Q: What is the target, and where does the binder sit?

A: It is an anti-anti-sigma factor from an unclassified Prevotella, possibly just one domain of it. The site is mostly helical, with hydrophobic side chains flanked by arginines and a lysine. All structures and effects here are computed, with no experimental confirmation.

Q: The target sequence is MENDFTIRLEGTTLYIYLGYELTSQNAPELQEALQQYRSQNITKMVFDATDLVYISSLGLRVVTYTYRKFGNSPKIEFVNCDKKIHEIFEITGFTNLINFVEDKARKEQSGVTDIKLQRKLNQLHQQQIDYFAANNDVVMYQMKLGQEDDD

The starting design, a 91-residue minibinder, is GKPVKVKATITRLDDGTHRLAIEVRRGKRVRSRELVYDPDDEASLDRAAQEIYNAFGILPKAVYAILGYLDPDDEDAVKGEIELPAKALRN

In silico complex, binder last:
């Protein structure tokens, strides 16, 4: 099941919903879409990561591209970012540029069912295996929706 | 572990590939590498990240973040200076 990114501008705040994954398949499209807003007065970018369970290295590249292309002006916020994905951002050295926030009301409005999420988890797990073998990196999932949180 | 400072310069070559000159400072020790990659080919990017990892111990995820910070078509982004935390480095 596909769950693509969406972008909307409200005032000077750009809201980006990231869907389930940011990968080589959709990261170039997200980058191109964000570039179309460069000429506008953007003071804040809010990345809704509520459903995000995987980010590839190309996805990380888009985040730093976003920071660089909008200069030092916009605040960047990640909403409901998974702990393991947050740790990936810490590895990049760009965590100080990003404000990670929790929004419980938004988190409760996640529309993903256990069955759909498990099927997506299996797909991403296979992609993780392929990526890990190629890059010698730890690619982490936090796909415990419908399972006990063991932290 | 101690953070390292990275200085990088990127140039677009005639065939559309990018030449990256990267300098990594760890204390008083400075090491440099130059490499070429195709920015539109994920396998080429992965090989470039692996080369930087082998040379400097910078984890590939951090390398990809650095590559996003640079743009050879933007005068203000052809150069970058980034301080990487210890967790960005191989143990």
């Amino acid at each position: 099941m596909e769950n693509d990114f969406t972008i909307r501008l409200e005032g000077t705040t750009l809201y980006i919903y990231l869907g389930y994954e940011l990968t080589s398949q959709n990261a170039p499209e997200l980058q191109e879409a964000l570039q179309q807003y460069r000429s506008q007065n953007i003071t804040k970018m809010v990345f809704d990561a509520t459903d995000l369970v995987y980010i590839s290295s190309l996805g990380l590249r888009v985040v730093t591209y976003t920071y660089r292309k909008f200069g030092n002006s916009p605040k960047i916020e990640f909403v409901n970012c998974d702990k393991k994905i947050h740790e990936i951002f810490e590895i990049t050295g760009f965590t100080n540029l990003i404000n990670f926030v929790e929004d419980k009301a938004r988190k409760e409005q996640s529309g993903v069912t256990d069955i759909k999420l498990q099927r997506k988890l299996n797909q991403l797990h296979q992609q993780q295996i392929d990526y890990f073998a190629a890059n010698n990196d730890v690619v982490m999932y936090q796909m415990k929706l419908g399972q006990e949180d063991d932290d | 572990g101690k953070p390292v400072k990275v200085k990088a310069t990127i140039t677009r070559l005639d065939d559309g590939t990018h030449r990256l000159a990267i300098e990594v400072r760890r204390g008083k020790r400075v090491r440099s590498r130059e490499l070429v990659y195709d920015p539109d080919d994920e396998a080429s990017l992965d090989r470039a990240a692996q080369e930087i990892y082998n040379a400097f111990g910078i984890l590939p995820k951090a390398v990809y973040a650095i590559l996003g910070y640079l743009d050879p078509d933007d005068e203000d982004a052809v150069k970058g200076e980034i301080e990487l935390p210890a967790k960005a480095l191989r143990n």

How do they meet?

A: The binder's second helix lies against target Ser57, Leu60, Thr64, Ile88 and Phe94, and its first helix reaches target Arg61. Loops and a strand meet target Arg68, Lys69, Glu90 and Ile91. Each trial edits the best binder so far, the incumbent, and is compared with it.

Q: Trial 1 makes N54D and Y64H. What happens?

A: Binder Asn54 has no steady target contact, while Tyr64 rests on target Ser57 and Leu58. Predicted affinity is much lower. No reliable pose emerges, so contacts cannot explain the loss.

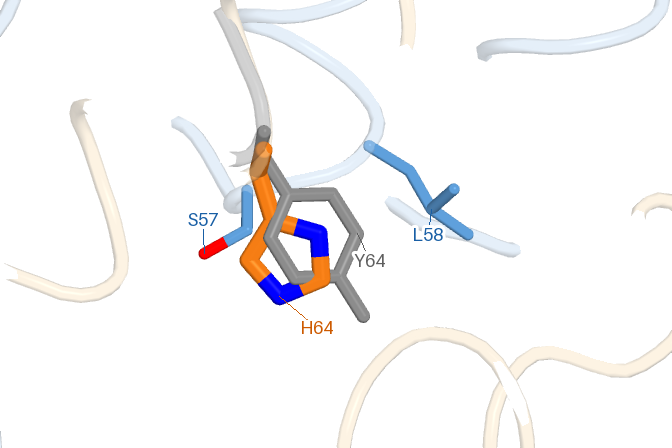
Y64H overlaid on the earlier pose near target Ser57 and Leu58, with the old side chain gray, the new orange and the target blue. In every panel, a dashed line is a polar contact in that particular model; only those that persist from model to model count as bonds in the text.

Q: Trial 2 pairs Y64H with Q50L. How does it fare?

A: Binder Gln50, in the first helix, makes no lasting contact. Predicted binding is greatly reduced, again without a dependable pose. The shared histidine is a suspect, but neither trial isolates it.

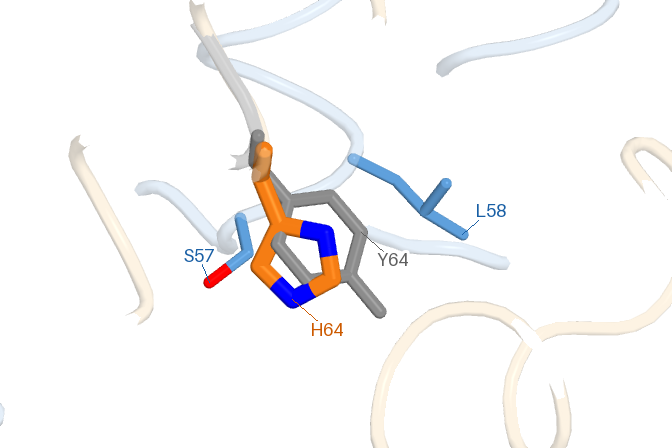
Y64H on the earlier pose, beside target Ser57 and Leu58.

Q: What about Y64N and A88D in trial 3?

A: Besides the tyrosine, this replaces binder Ala88, a loop residue touching target Ile91. The pair is predicted to be strongly deleterious. The placement is uncertain, though a charge beside isoleucine could be costly.

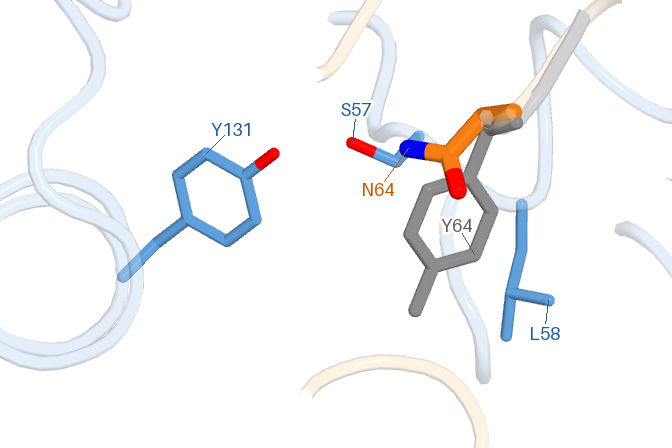
Y64N on the earlier pose, with target Ser57, Leu58 and Tyr131.

Q: And trial 4, with A62G and Y64D?

A: Binder Ala62 only grazes target Ile91 and Thr92. Predicted affinity is far lower, with no convincing pose. Glycine and aspartate both form helices poorly, so the second helix may suffer.

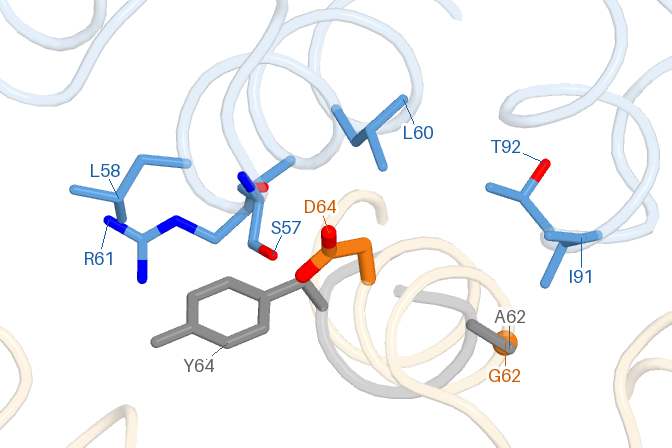
Y64D and A62G on the earlier pose, near target Ser57, Leu58, Ile91 and Thr92.

Q: Trial 5 combines A62L, Y64T and K79N. What follows?

A: Alongside those two helix positions, it changes binder Lys79, a strand residue with a backbone hydrogen bond to target Arg68. The set is predicted to weaken binding greatly. Without a trustworthy pose the cause stays open, and the starting design remains the incumbent.

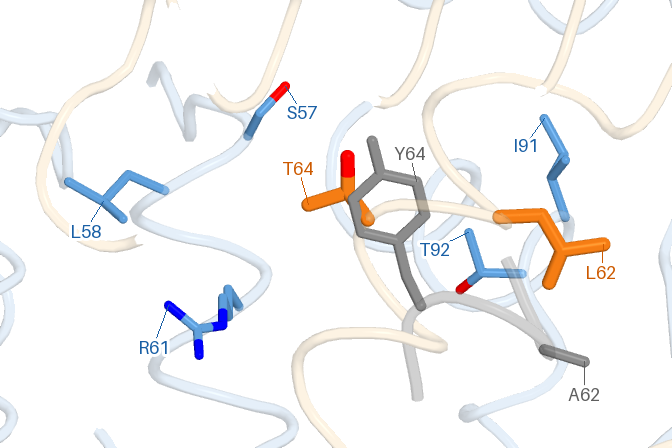
Y64T and A62L with target Ser57, Leu58, Ile91 and Thr92.

Q: What do K61I and D71A do in trial 6?

A: Binder Lys61, in the second helix, hydrogen-bonds to target Ser57 and lies against Leu60 and Ile88. Binder Asp71, in a loop, forms a salt bridge with target Lys69. Predicted binding is greatly improved, and both edits carry forward.

The pose shifts. Binder Ile61 meets target Leu60, Ile88 and Tyr131, while binder Ala71 touches target Tyr65 and makes a backbone hydrogen bond to Lys69. Binder Asp73 gains bonds to target Arg38 and Tyr65, though some contacts with Arg68 and Lys69 go. Isoleucine plausibly suits this hydrophobic patch better than lysine, but the edits share the credit.

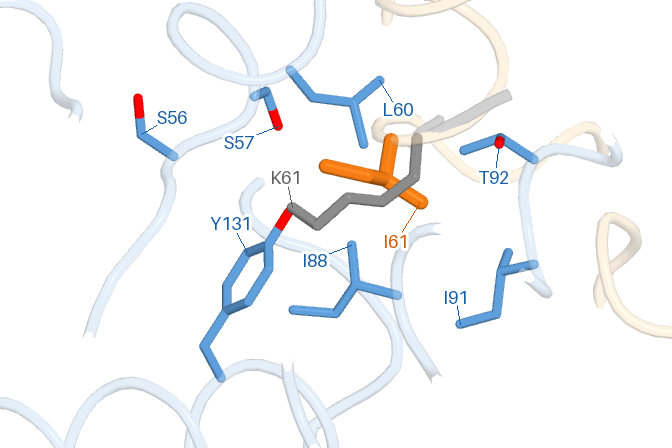
K61I among target Ser57, Leu60, Ile88 and Tyr131.

Q: Trial 7 makes I52V and Y64H. What is the result?

A: Binder Ile52 has no steady contact, and Tyr64 now lies against target Ser57, Leu58 and Arg61. Predicted affinity is lower. Binder His64 keeps target Ser57 and Arg61 but loses Leu58, and binder Pro39 loses a backbone hydrogen bond to target Arg61. Valine makes no steady contact either, but might loosen the binder's own packing.

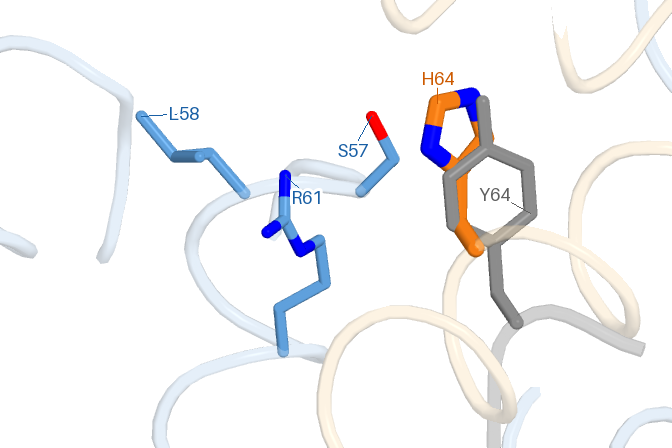
Y64H beside target Ser57, Leu58 and Arg61.

Q: And L45I, Y64H and K79P in trial 8?

A: Binder Leu45, in the first helix, touches target Arg61, as does Tyr64, and binder Lys79 now only brushes target Arg68. The combination is predicted to be beneficial, and all three edits enter the incumbent.

Binder Ile45 still touches target Arg61, His64 hydrogen-bonds to that arginine, and Glu42 gains a salt bridge with it. Binder Pro79 makes a backbone hydrogen bond to target Arg68. The network around the target's Arg61 may explain the gain. Given the earlier histidine variants, its value seems to depend on the accompanying edits.

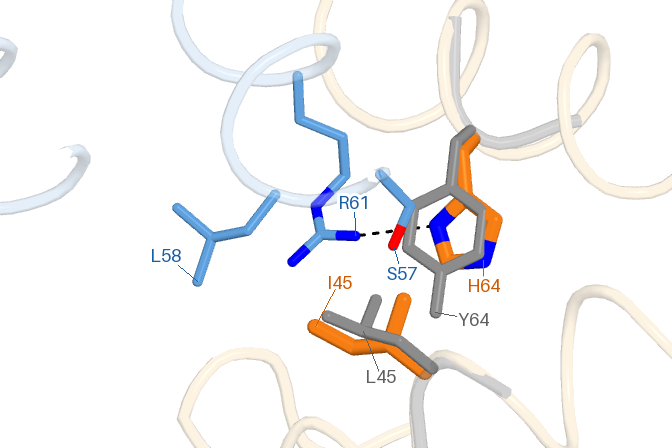
Y64H and L45I around target Ser57, Leu58 and Arg61.

Q: Trial 9 brings P60E, Y69W and R90H. What happens?

A: Binder Pro60 skims target Asn135, and binder Arg90 has no steady partner. Binder Tyr69, in the second helix, lies against target Tyr67, Arg68 and Phe94, with a backbone hydrogen bond to Thr64. Predicted binding is sharply reduced. The pose moves, and Trp69 keeps the packing but not the bond, while the other new residues make no lasting contact. The larger ring may fit poorly, or losing proline may alter the helix.

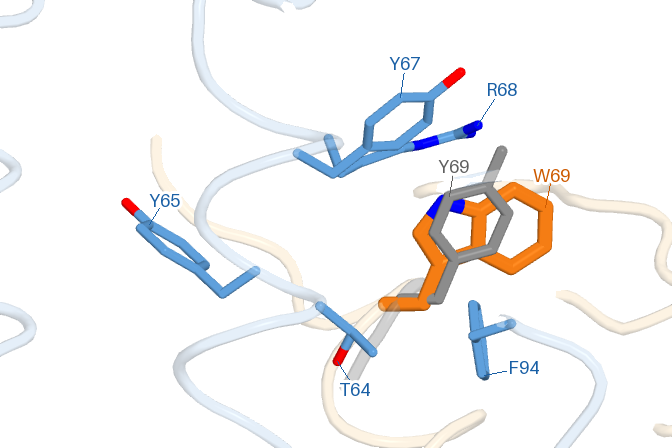
Y69W with target Thr64, Tyr67, Arg68 and Phe94.

Q: How do I45L, I61F and H64F fare in trial 10?

A: Binder Ile45 and His64 engage target Arg61, and binder Ile61 touches target Ser57, Leu60 and Ile88. These edits are predicted to weaken binding greatly. Binder Phe61 reaches further, to target Ile91, Tyr131, Phe132 and Asn135. Yet binder Leu45 moves to target Leu58, binder Phe64 keeps only target Ser57, and binder Glu42 loses its salt bridge. Extra packing apparently cannot replace the network around target Arg61.

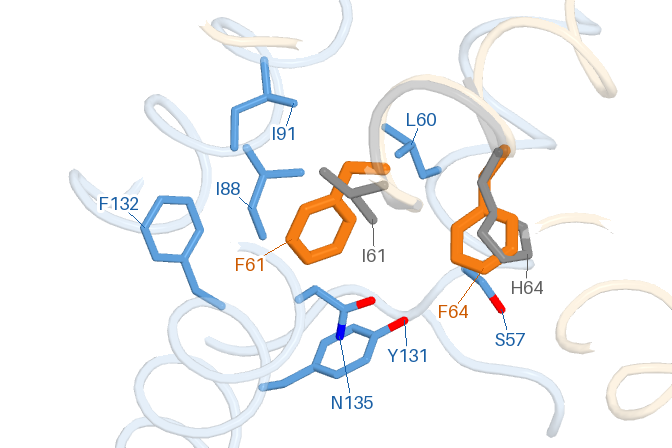
I61F and H64F with target Ser57, Leu60, Ile88, Tyr131 and Phe132.

Q: Trial 11 makes E42F, I61F and Y69L. What then?

A: Besides binder Ile61 and Tyr69, this replaces Glu42, which touches target Leu58 and pairs with Arg61. Predicted affinity is lower. In a shifted pose, binder Phe42 spreads over target Ala27, Pro28, Gln31 and Leu58, binder Phe61 adds target Ser56 and Tyr131, and binder Leu69 loses target Arg68. The salt bridge and hydrogen bond to target Arg61 both disappear, and binder Arg12 nears the like-charged target Lys69. Poorer polar pairing is a likely cause.

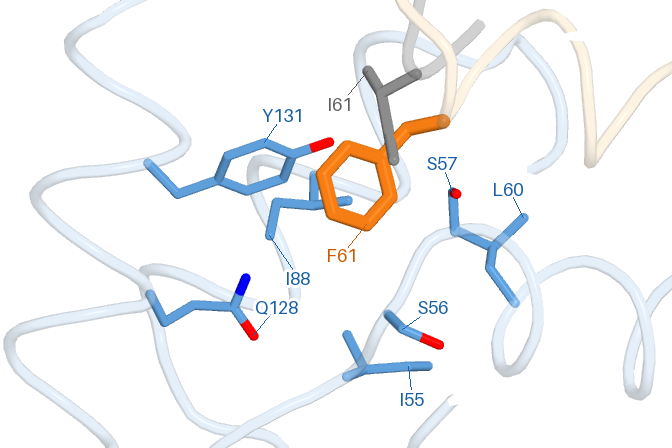
I61F near target Ser56, Leu60, Ile88 and Tyr131.

Q: What of I45D, I61H and G68Y in trial 12?

A: Both binder isoleucines pack at the interface, and binder Gly68, in the second helix, lightly touches target Arg61, Thr64 and Tyr65. The set is predicted to be highly deleterious. No credible pose forms; polar replacements may spoil the packing, or tyrosine may lack room.

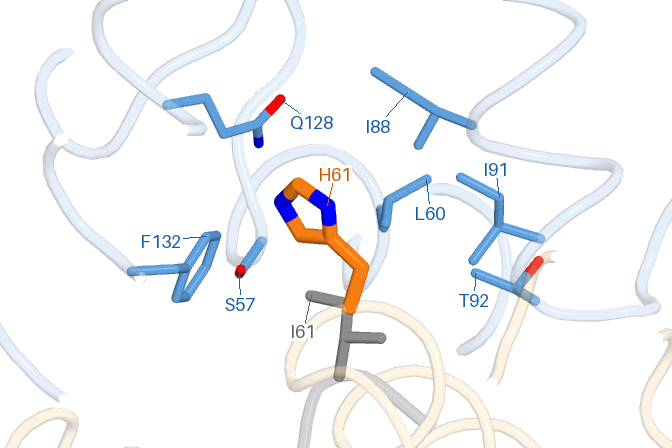
I61H with target Ser57, Leu60, Ile88 and Ile91.

Q: Trial 13 pairs R47D with H64F. What is the effect?

A: Binder Arg47 has no stable contact, while His64 touches target Ser57 and hydrogen-bonds to Arg61. Predicted binding is much reduced. Binder Phe64 retains only target Ser57, and binder Asp47 finds no partner. Phenylalanine cannot supply histidine's hydrogen bond, although the charge reversal may matter too.

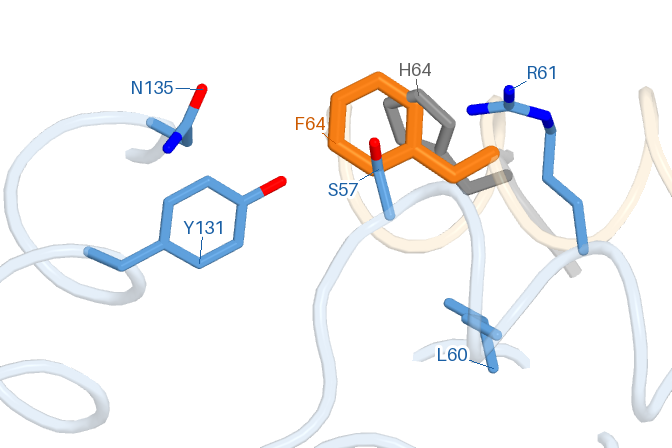
H64F beside target Ser57, Leu60 and Arg61.

Q: And H64Y with A65L in trial 14?

A: Next to the histidine, binder Ala65 nestles against target Leu60, Thr92 and Phe94, with a backbone hydrogen bond to Thr64. Predicted affinity is far lower. Binder Leu65 adds packing on target Thr64 and Phe89, but the pose shifts, and binder Glu42, Ile45 and Tyr64 all lose target Arg61. Since tyrosine served in earlier incumbents, leucine's bulk is a reasonable suspect.

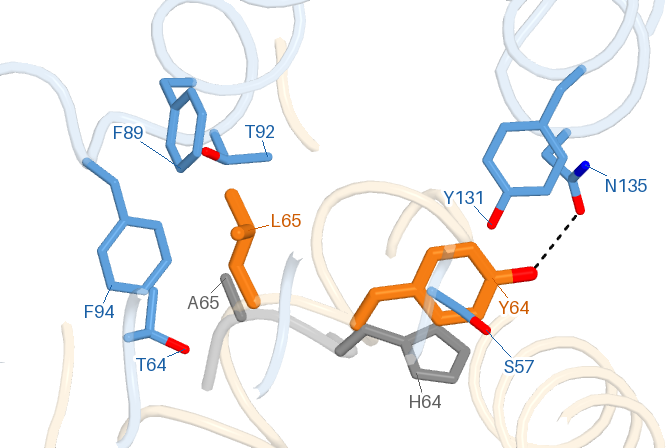
A65L and H64Y with target Ser57, Thr64, Phe89, Thr92 and Phe94.

Q: Trial 15 makes I61V and G68E. How does it fare?

A: Binder Ile61 covers target Leu60 and Ile88, while binder Gly68 sits close to target Thr64 and its neighbours. The pair is predicted to weaken binding severely. No reliable pose is found, but valine may underfill the patch, or glutamate may crowd the target's helix.

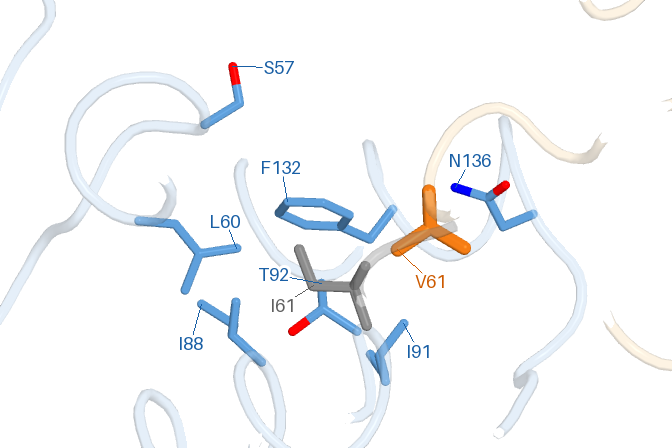
I61V among target Ser57, Leu60, Ile88 and Ile91.

Q: Which design is best overall?

A: The one from trial 8, carrying L45I, K61I, Y64H, D71A and K79P. Its modelled interface is confident, and its predicted affinity is much higher than at the start.

Its sequence is GKPVKVKATITRLDDGTHRLAIEVRRGKRVRSRELVYDPDDEASIDRAAQEIYNAFGILPIAVHAILGYLAPDDEDAVPGEIELPAKALRN

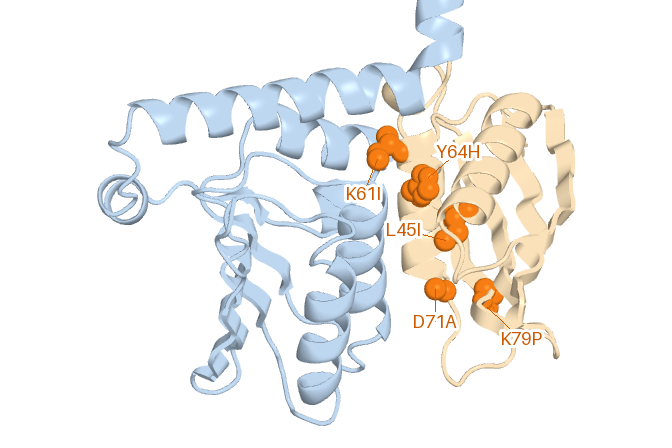
The final complex, with the target pale blue, the binder pale orange and side chains changed from the start as orange spheres.

Q: What does this target want from a binder?

A: The predictions favor a medium-sized hydrophobic residue, Ile61, against target Leu60 and Ile88, and binder Glu42, Ile45 and His64 together around target Arg61. They favor small binder residues, Ala65 and Gly68, near target Thr64, and binder Tyr69 against target Tyr67, Arg68 and Phe94. At the edges, acidic binder Asp73 and Glu75 complement target Lys69, binder Pro79 meets target Arg68, and binder Lys87 pairs with target Glu90.

Because edits come in groups, these preferences are inferences. The predictions argue against bulk at binder positions 65 and 68, polar residues at 61, and trading the bonds to target Arg61 for more aromatic packing.